# Editing a nanobody against a bacterial GIY-YIG domain-containing protein

The target, a bacterial GIY-YIG domain-containing protein: MDIFTFGFQEVGEWSLDGQLKSGVRFHLKHLCDERVIYAYRVNDAVKYIGICDNTETTLKNRMERYQSRTGAGTNARIAGLIKECLEKGQKVKILAWKPETSPNFKGLQIDLVKGLENPLIHKIEPEWNIKK

The starting binder, a 119-residue nanobody: QVQLQESGGGLVQAGGSLRLSCAASGTTSGSYYDGWYRQAPGKQREWVAGISDSGRISYADFVKGRFTISRDNAKNTVFLQMNSLKPEDTAVYYCNREDRSGYSDDDPWGKGTQVTVSS

The predicted pose of the binder on its target:
Amino acid sequence: MDIFTFGFQEVGEWSLDGQLKSGVRFHLKHLCDERVIYAYRVNDAVKYIGICDNTETTLKNRMERYQSRTGAGTNARIAGLIKECLEKGQKVKILAWKPETSPNFKGLQIDLVKGLENPLIHKIEPEWNIKK
Amino acid sequence: QVQLQESGGGLVQAGGSLRLSCAASGTTSGSYYDGWYRQAPGKQREWVAGISDSGRISYADFVKGRFTISRDNAKNTVFLQMNSLKPEDTAVYYCNREDRSGYSDDDPWGKGTQVTVSS
């Protein structure tokens, strides 16, 4: 599946860093906004789909939680999987997509960031996401 | 809200076994994934194993083959059977339930259960 046709762009990557307790460090090519859909791509396969759906949460803040393994257990699990990939010599890229237009349905604005998460997970079936 | 409580830790000799339990109380709507994590002194928490509500199991590469995760749905309890324990398995072990929706800004980890493996 070519995720770039949906609108994702490469915005950064993860790398090993033995100076950090977690052993991994992210790099983002530029500041990323709130309200994005992001993905982790490993050796041309999309492994994870996530979102920044809160009004005050940026992609940088989300990446910081993976790097520090703080908050919910998901952060520690995904960070561990990222580290395992990097230790095998694989590249872990960070992709992001910010939908620019919110559709209107009968006067109600539709939140595309929240609305697209499940359809993307169902279509792509990323290995690291929780499946129903 | 769901409350999780770990038990079953203790002191054991290298090569020994322990069985950890994670009892859940409260309700979870939708799909979920229960995981075991551990944290040794001076290290970050690391994921060990997990089991989904549908029974799909996964393990971190470093513990595969020695530990077995399971669930008793009637008791709403997740287990971690730990065999062939090594001193490097010494850590506080935590369980945590992931749901499929957002992340929390808070750090919801409880006290966990101590596992100490002597040589």

The site centred on the target's largely helical stretch from Arg62 to Lys88, together with its Lys21–Ser22 loop and Ile130–Lys132 tail. The nanobody met this mostly basic surface with both its framework and its complementarity-determining loops (CDRs). Numbering is sequential along each chain and follows no antibody scheme.

All structures and binding outcomes here were computed, and none was measured. Each mutant was made from the running best, initially the starting binder, and compared with it.

## 1. Tyr33→Lys

The binder's Tyr33, in CDR1, rested against target Arg77 and Ile130. With Tyr33→Lys, the prediction was that the binder might well bind less avidly.

The mutant could not be placed reliably on the target. Lysine probably gave up the ring's packing while bringing positive charge near target Arg77.

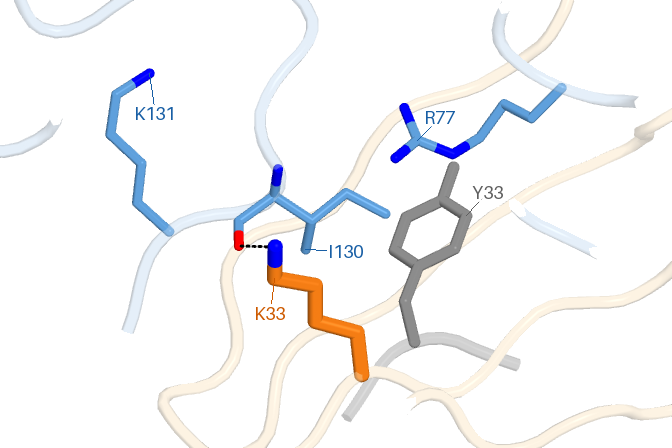
Tyr33→Lys beside target Arg77, Ile130 and Lys131, with the old side chain gray, the new one orange and target residues blue. Dashes in these pictures mark polar contacts in a single prediction; a bond that most other predictions lack is treated as absent in the text.

## 2. Asp107→Ile

The binder's Asp107, in CDR3, had no lasting contact with the target. With Asp107→Ile, the mutant likely ranked below the running best in predicted binding.

Its position on the target was uncertain, and contacts did not explain the loss.

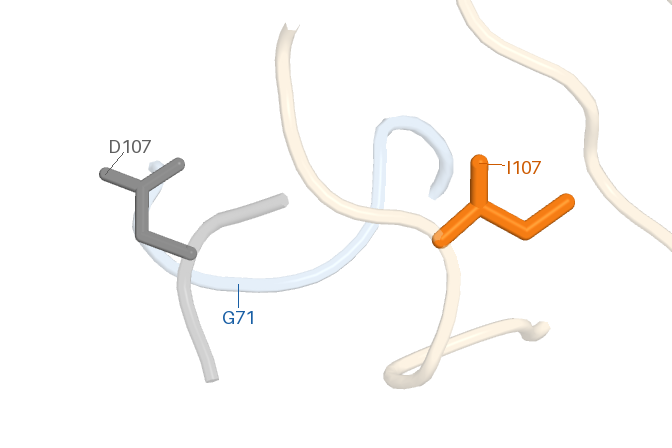
Asp107→Ile, overlaid on the earlier pose, near target Gly71.

## 3. Tyr33→Glu

This edit put an acid in place of the binder ring that lay against target Arg77 and Ile130. From what the model said, Tyr33→Glu likely diminished binding greatly.

No dependable pose emerged. Since both charges fared poorly here, aromatic packing probably mattered more than charge pairing.

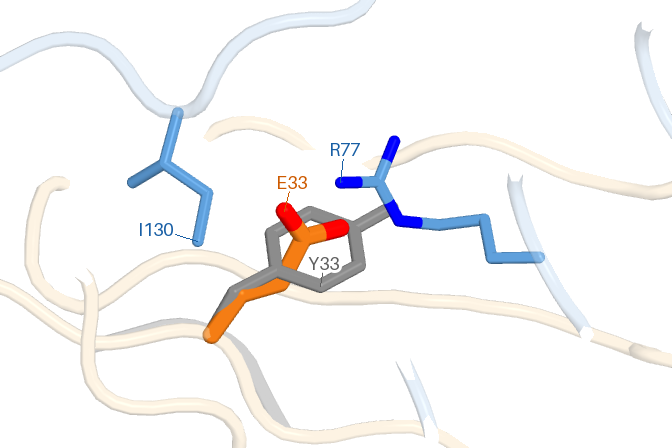
Tyr33→Glu, overlaid on the earlier pose, beside target Arg77 and Ile130.

## 4. Arg56→Tyr

The binder's Arg56, in CDR2, sat near another positive charge, target Lys131. Carrying Arg56→Tyr, the binder formed a predicted interaction weaker than that of the running best.

The model left the pose unresolved. Removing an apparent repulsion did not help, for reasons the contacts did not reveal.

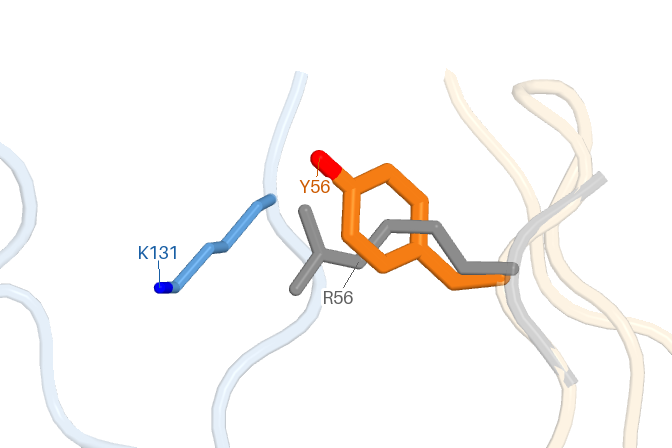
Arg56→Tyr, overlaid on the earlier pose, near target Lys131.

## 5. Asn96→Phe, Tyr103→His and Asp105→Gly

In the binder's CDR3, Asn96 grazed target Gly73, Tyr103 leaned on target Arg62 and Thr74, and Asp105 formed a salt bridge with target Arg65. What happened to computed binding with these edits was that it fell sharply.

The mutant had no trustworthy pose. Added bulk, a smaller ring or the missing salt bridge could each have contributed.

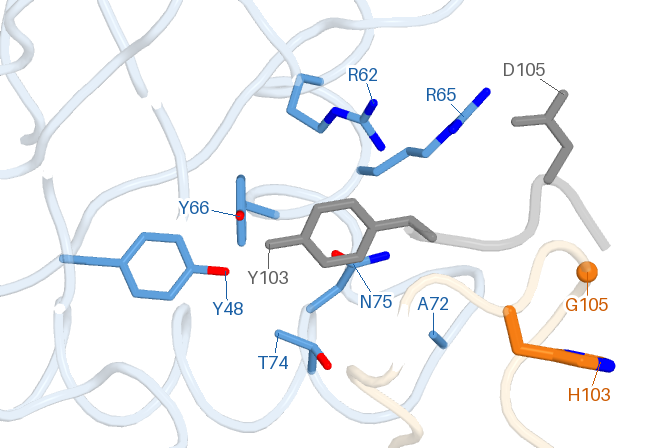
Tyr103→His and Asp105→Gly, overlaid on the earlier pose, with target residues including Arg62, Arg65 and Thr74.

## 6. Pro108→Leu

The binder's Pro108, in CDR3, made no persistent target contact. Under Pro108→Leu, predicted binding deteriorated greatly versus the running best.

No clear pose was found. Proline restricts the backbone, so it may have held the loop in shape beside binder Trp109, which hydrogen-bonded to the backbone of target Gly71.

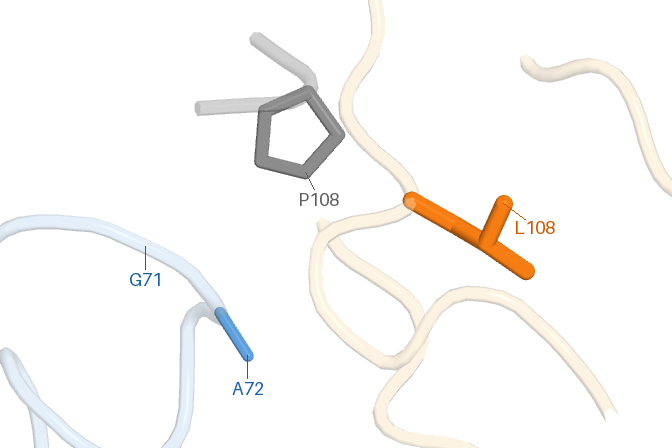
Pro108→Leu, overlaid on the earlier pose, near target Gly71 and Ala72.

## 7. Asp99→Leu

The binder's Asp99, also in CDR3, had no regular partner on the target. With Asp99→Leu, the model suggested that the binder might well bind far more avidly. This mutant became the running best.

Leucine found no regular partner either, so direct contacts did not explain the gain. Removing aspartate may have changed the loop's preferred shape or charge balance.

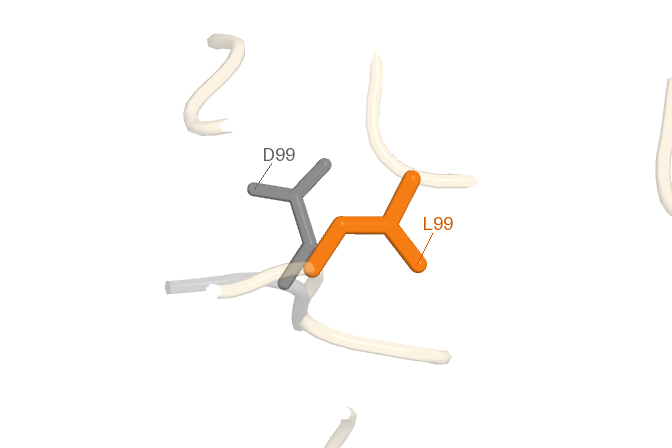
Asp99→Leu, with no target residue close enough to draw.

## 8. Ser104→Arg, Asp106→Glu and Asp107→Val

In the binder's CDR3, Ser104 brushed target Ala72, Asp106 had no stable contact, and Asp107 skimmed target Ala72 and Thr74. With these edits, the mutant likely ranked above the running best in predicted binding. All three were carried forward.

Binder Arg104 lay against target Ile51 and formed salt bridges with target Asp53 and Glu117, while the longer Glu106 reached target Gly71 and Ala72. Binder Glu98 traded packing against target Ile130 for Gly73 and Arg77. The binder also lost Asp105's salt bridge to target Arg65 and a hydrogen bond from Asn96 to target Gly73. The new charge pairs plausibly outweighed these losses, although no edit could be credited alone.

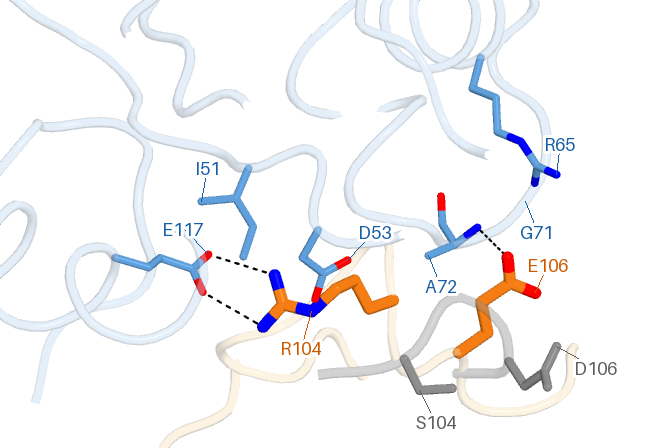
Ser104→Arg and Asp106→Glu with target residues including Ile51, Asp53, Gly71, Ala72 and Glu117.

## 9. Ser31→Asn, Arg100→Asn and Glu106→Asp

The binder's Ser31, in CDR1, lightly touched the target's tail. In CDR3, Arg100 pressed against target Lys132 despite their like charges, and Glu106 met target Gly71 and Ala72. From what the model said, these edits likely diminished binding severely.

Both asparagines only grazed target Ile130, and Asp106 kept target Ala72 but lost Gly71. Binder Tyr103 and Arg104 also lost contacts at target Gly50 and Ile51. Shorter CDR3 side chains may have loosened the whole loop.

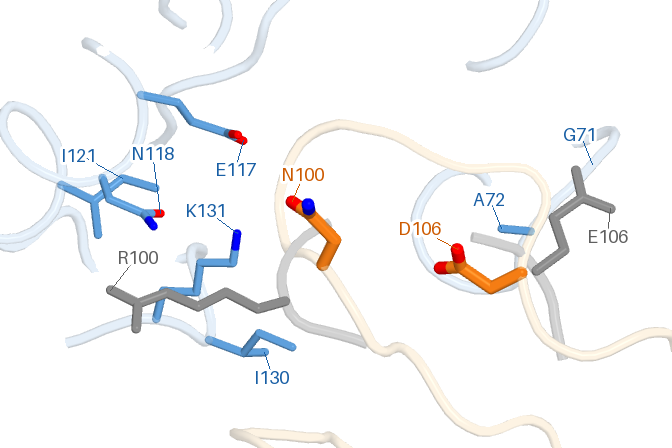
Arg100→Asn and Glu106→Asp with target residues including Gly71, Ala72, Ile130 and Lys131.

## 10. Leu99→Arg

In the running best, binder Leu99 just brushed target Ile130. Carrying Leu99→Arg, the binder formed a predicted interaction that roughly matched that of the running best. Leucine was retained.

Arginine made the same glancing contact, though binder Tyr103 and Arg104 lost contacts at target Gly50 and Ile51. Since a positive side chain served about as well as a nonpolar one, the earlier gain here probably came from removing aspartate.

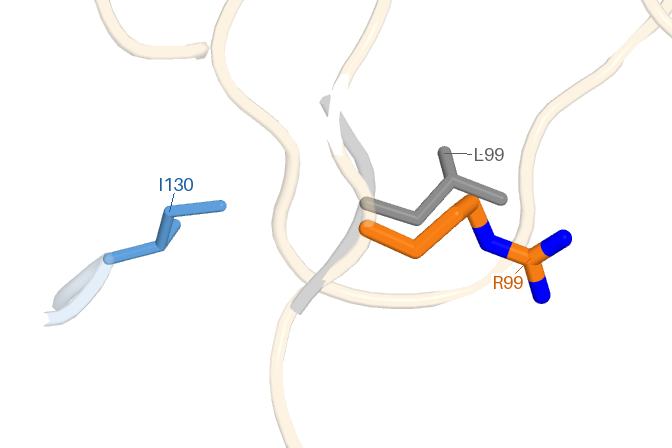
Leu99→Arg near target Ile130.

## 11. Leu99→Asp, Arg100→Glu and Arg104→Ser

Binder Leu99 skimmed target Ile130, Arg100 lay against target Lys132, and Arg104 engaged target Ile51, Asp53 and Glu117. What happened to modelled binding with these edits was that it dropped steeply.

The pose shifted, and none of the new residues kept hold of the target. Restoring the disfavored aspartate and removing salt bridges probably both hurt, but their shares could not be separated.

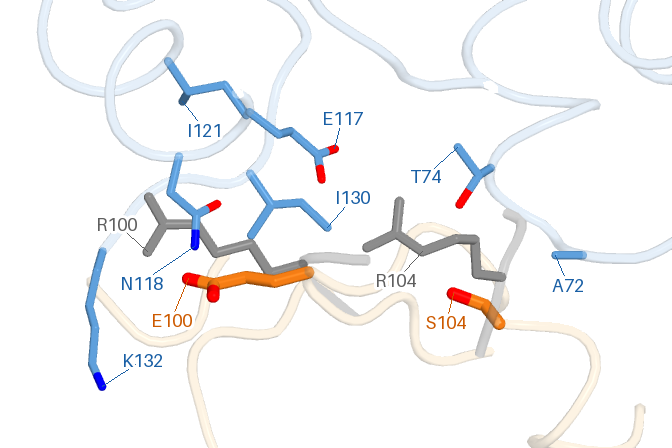
Arg100→Glu and Arg104→Ser with target residues including Glu117, Ile130 and Lys132.

## 12. Asn96→Thr

The binder's Asn96, at the base of CDR3, made only faint contact with target Gly73. Under Asn96→Thr, predicted binding deteriorated sharply versus the running best.

The mutant could not be positioned with confidence. So light a contact hardly explained the loss, and asparagine may instead have supported the loop's shape.

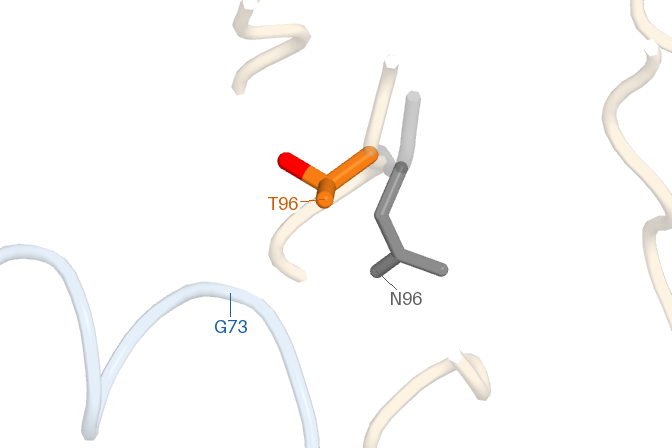
Asn96→Thr near target Gly73.

## 13. Tyr103→Glu

The binder's Tyr103 nestled against target Gly50, Ile51 and Arg62 and hydrogen-bonded to the Ile51 backbone. With Tyr103→Glu, the prediction was that the binder might well bind more avidly. This mutant became the running best.

Glu103 formed a salt bridge with target Arg62, hydrogen-bonded to target Tyr38, Tyr48 and Tyr66, and lay against target Thr74. A carboxylate probably suited this cluster of hydroxyl donors and positive charge better than the ring had.

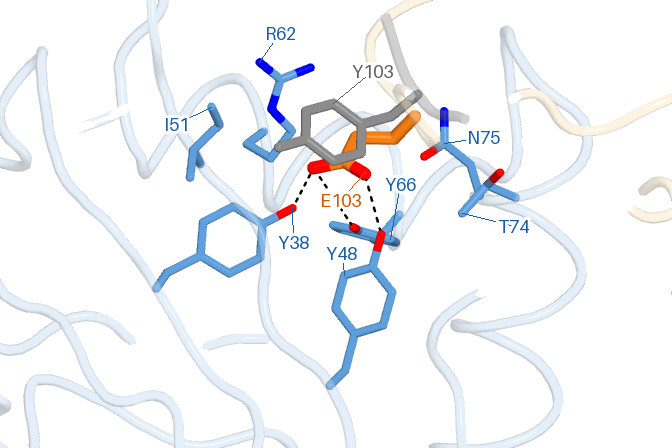
Tyr103→Glu with target residues including Tyr38, Tyr48, Arg62 and Tyr66.

## 14. Leu99→Trp

Binder Leu99 still only grazed target Ile130. With Leu99→Trp, the mutant likely ranked far below the running best in predicted binding.

Tryptophan touched the target just as lightly. Binder Arg56 and Glu98 gained contacts with target Lys131 and Thr74, respectively, but Glu103 lost its hydrogen bonds to target Tyr38 and Tyr48. The rigid, bulky ring may have distorted a loop that accommodated leucine or flexible arginine.

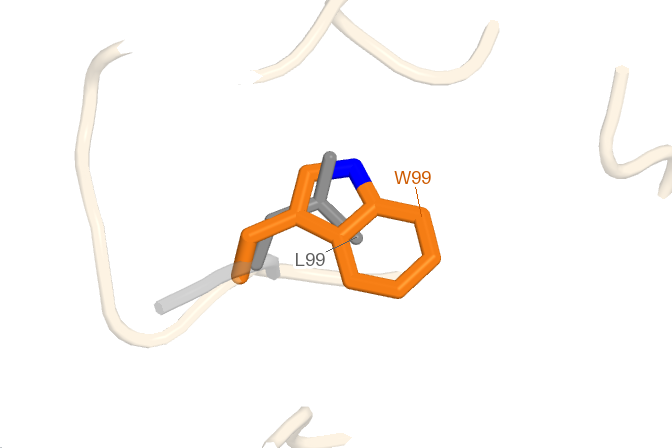
Leu99→Trp, with no target residue near enough to draw.

## 15. Arg100→Glu, Arg104→Ser and Glu106→Asp

The backbone of binder Arg100 hydrogen-bonded to target Lys132, Arg104 paired with target Asp53 and Glu117, and Glu106 rested on target Gly71 and Ala72. From what the model said, these edits likely diminished binding greatly.

Binder Glu100 gained a salt bridge with target Lys131, but Ser104 had no lasting partner and Asp106 merely brushed target Ala72. Binder Glu103 also lost its packing against target Tyr66 and Thr74. The new charge pair apparently could not offset these losses, even with Leu99 in place.

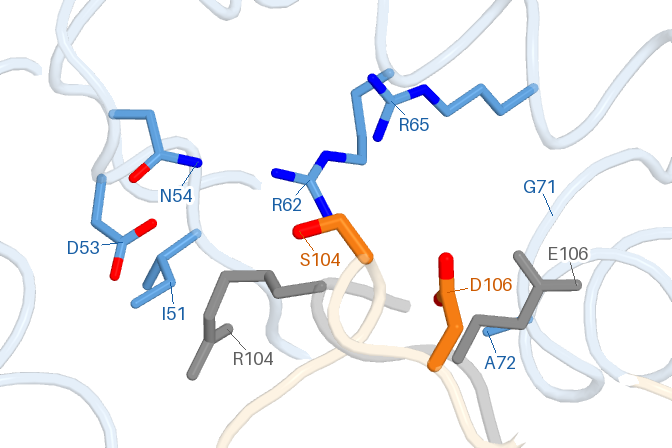
Arg104→Ser and Glu106→Asp with target residues including Ile51, Asp53, Gly71 and Ala72.

## The overall best design

Mutant 13 was the overall best, with predicted binding far better than the start. It carried Asp99→Leu, Tyr103→Glu, Ser104→Arg, Asp106→Glu and Asp107→Val, all in CDR3.

Its sequence: QVQLQESGGGLVQAGGSLRLSCAASGTTSGSYYDGWYRQAPGKQREWVAGISDSGRISYADFVKGRFTISRDNAKNTVFLQMNSLKPEDTAVYYCNRELRSGERDEVPWGKGTQVTVSS

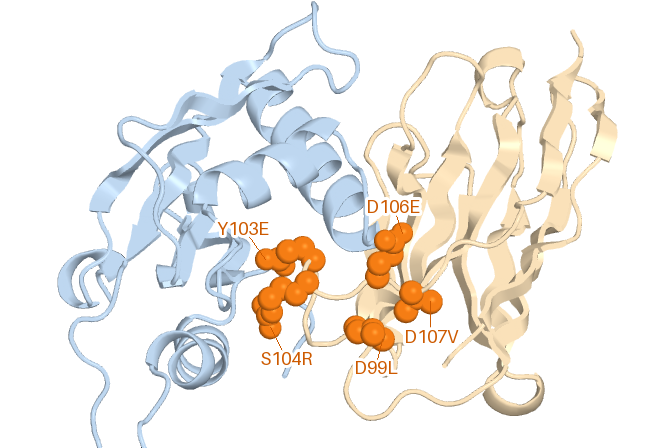
The final complex, with the target pale blue, the binder pale orange and side chains that differ from the start as orange spheres.

## What this target wants from a binder

The predictions favored CDR3 charges matched to their local partners: glutamate at binder position 103 for target Arg62 and the nearby tyrosines, and arginine at 104 for target Asp53 and Glu117. Glutamate at 106 reached target Gly71 and Ala72 better than aspartate did. The evidence for 104 and 106 came only from combined edits.

They also favored keeping the binder's aromatic Tyr33 against target Arg77 and Ile130. Other binder residues carried the modelled interface but were never varied. Glu98 paired with target Arg77, Asp61 paired with target Lys88, and Gln44 hydrogen-bonded to the backbones of target Ser22 and Ser68. The framework aromatics Tyr37, Trp47 and Trp109 lay along the target between Gly71 and Leu81.

At binder position 99, the predictions favored leucine or arginine over aspartate or tryptophan. They also argued against lysine or glutamate at 33, tyrosine at 56, threonine at 96, isoleucine at 107 and leucine at 108. Several of these positions scarcely met the target, so a lack of contacts did not make a residue free to change.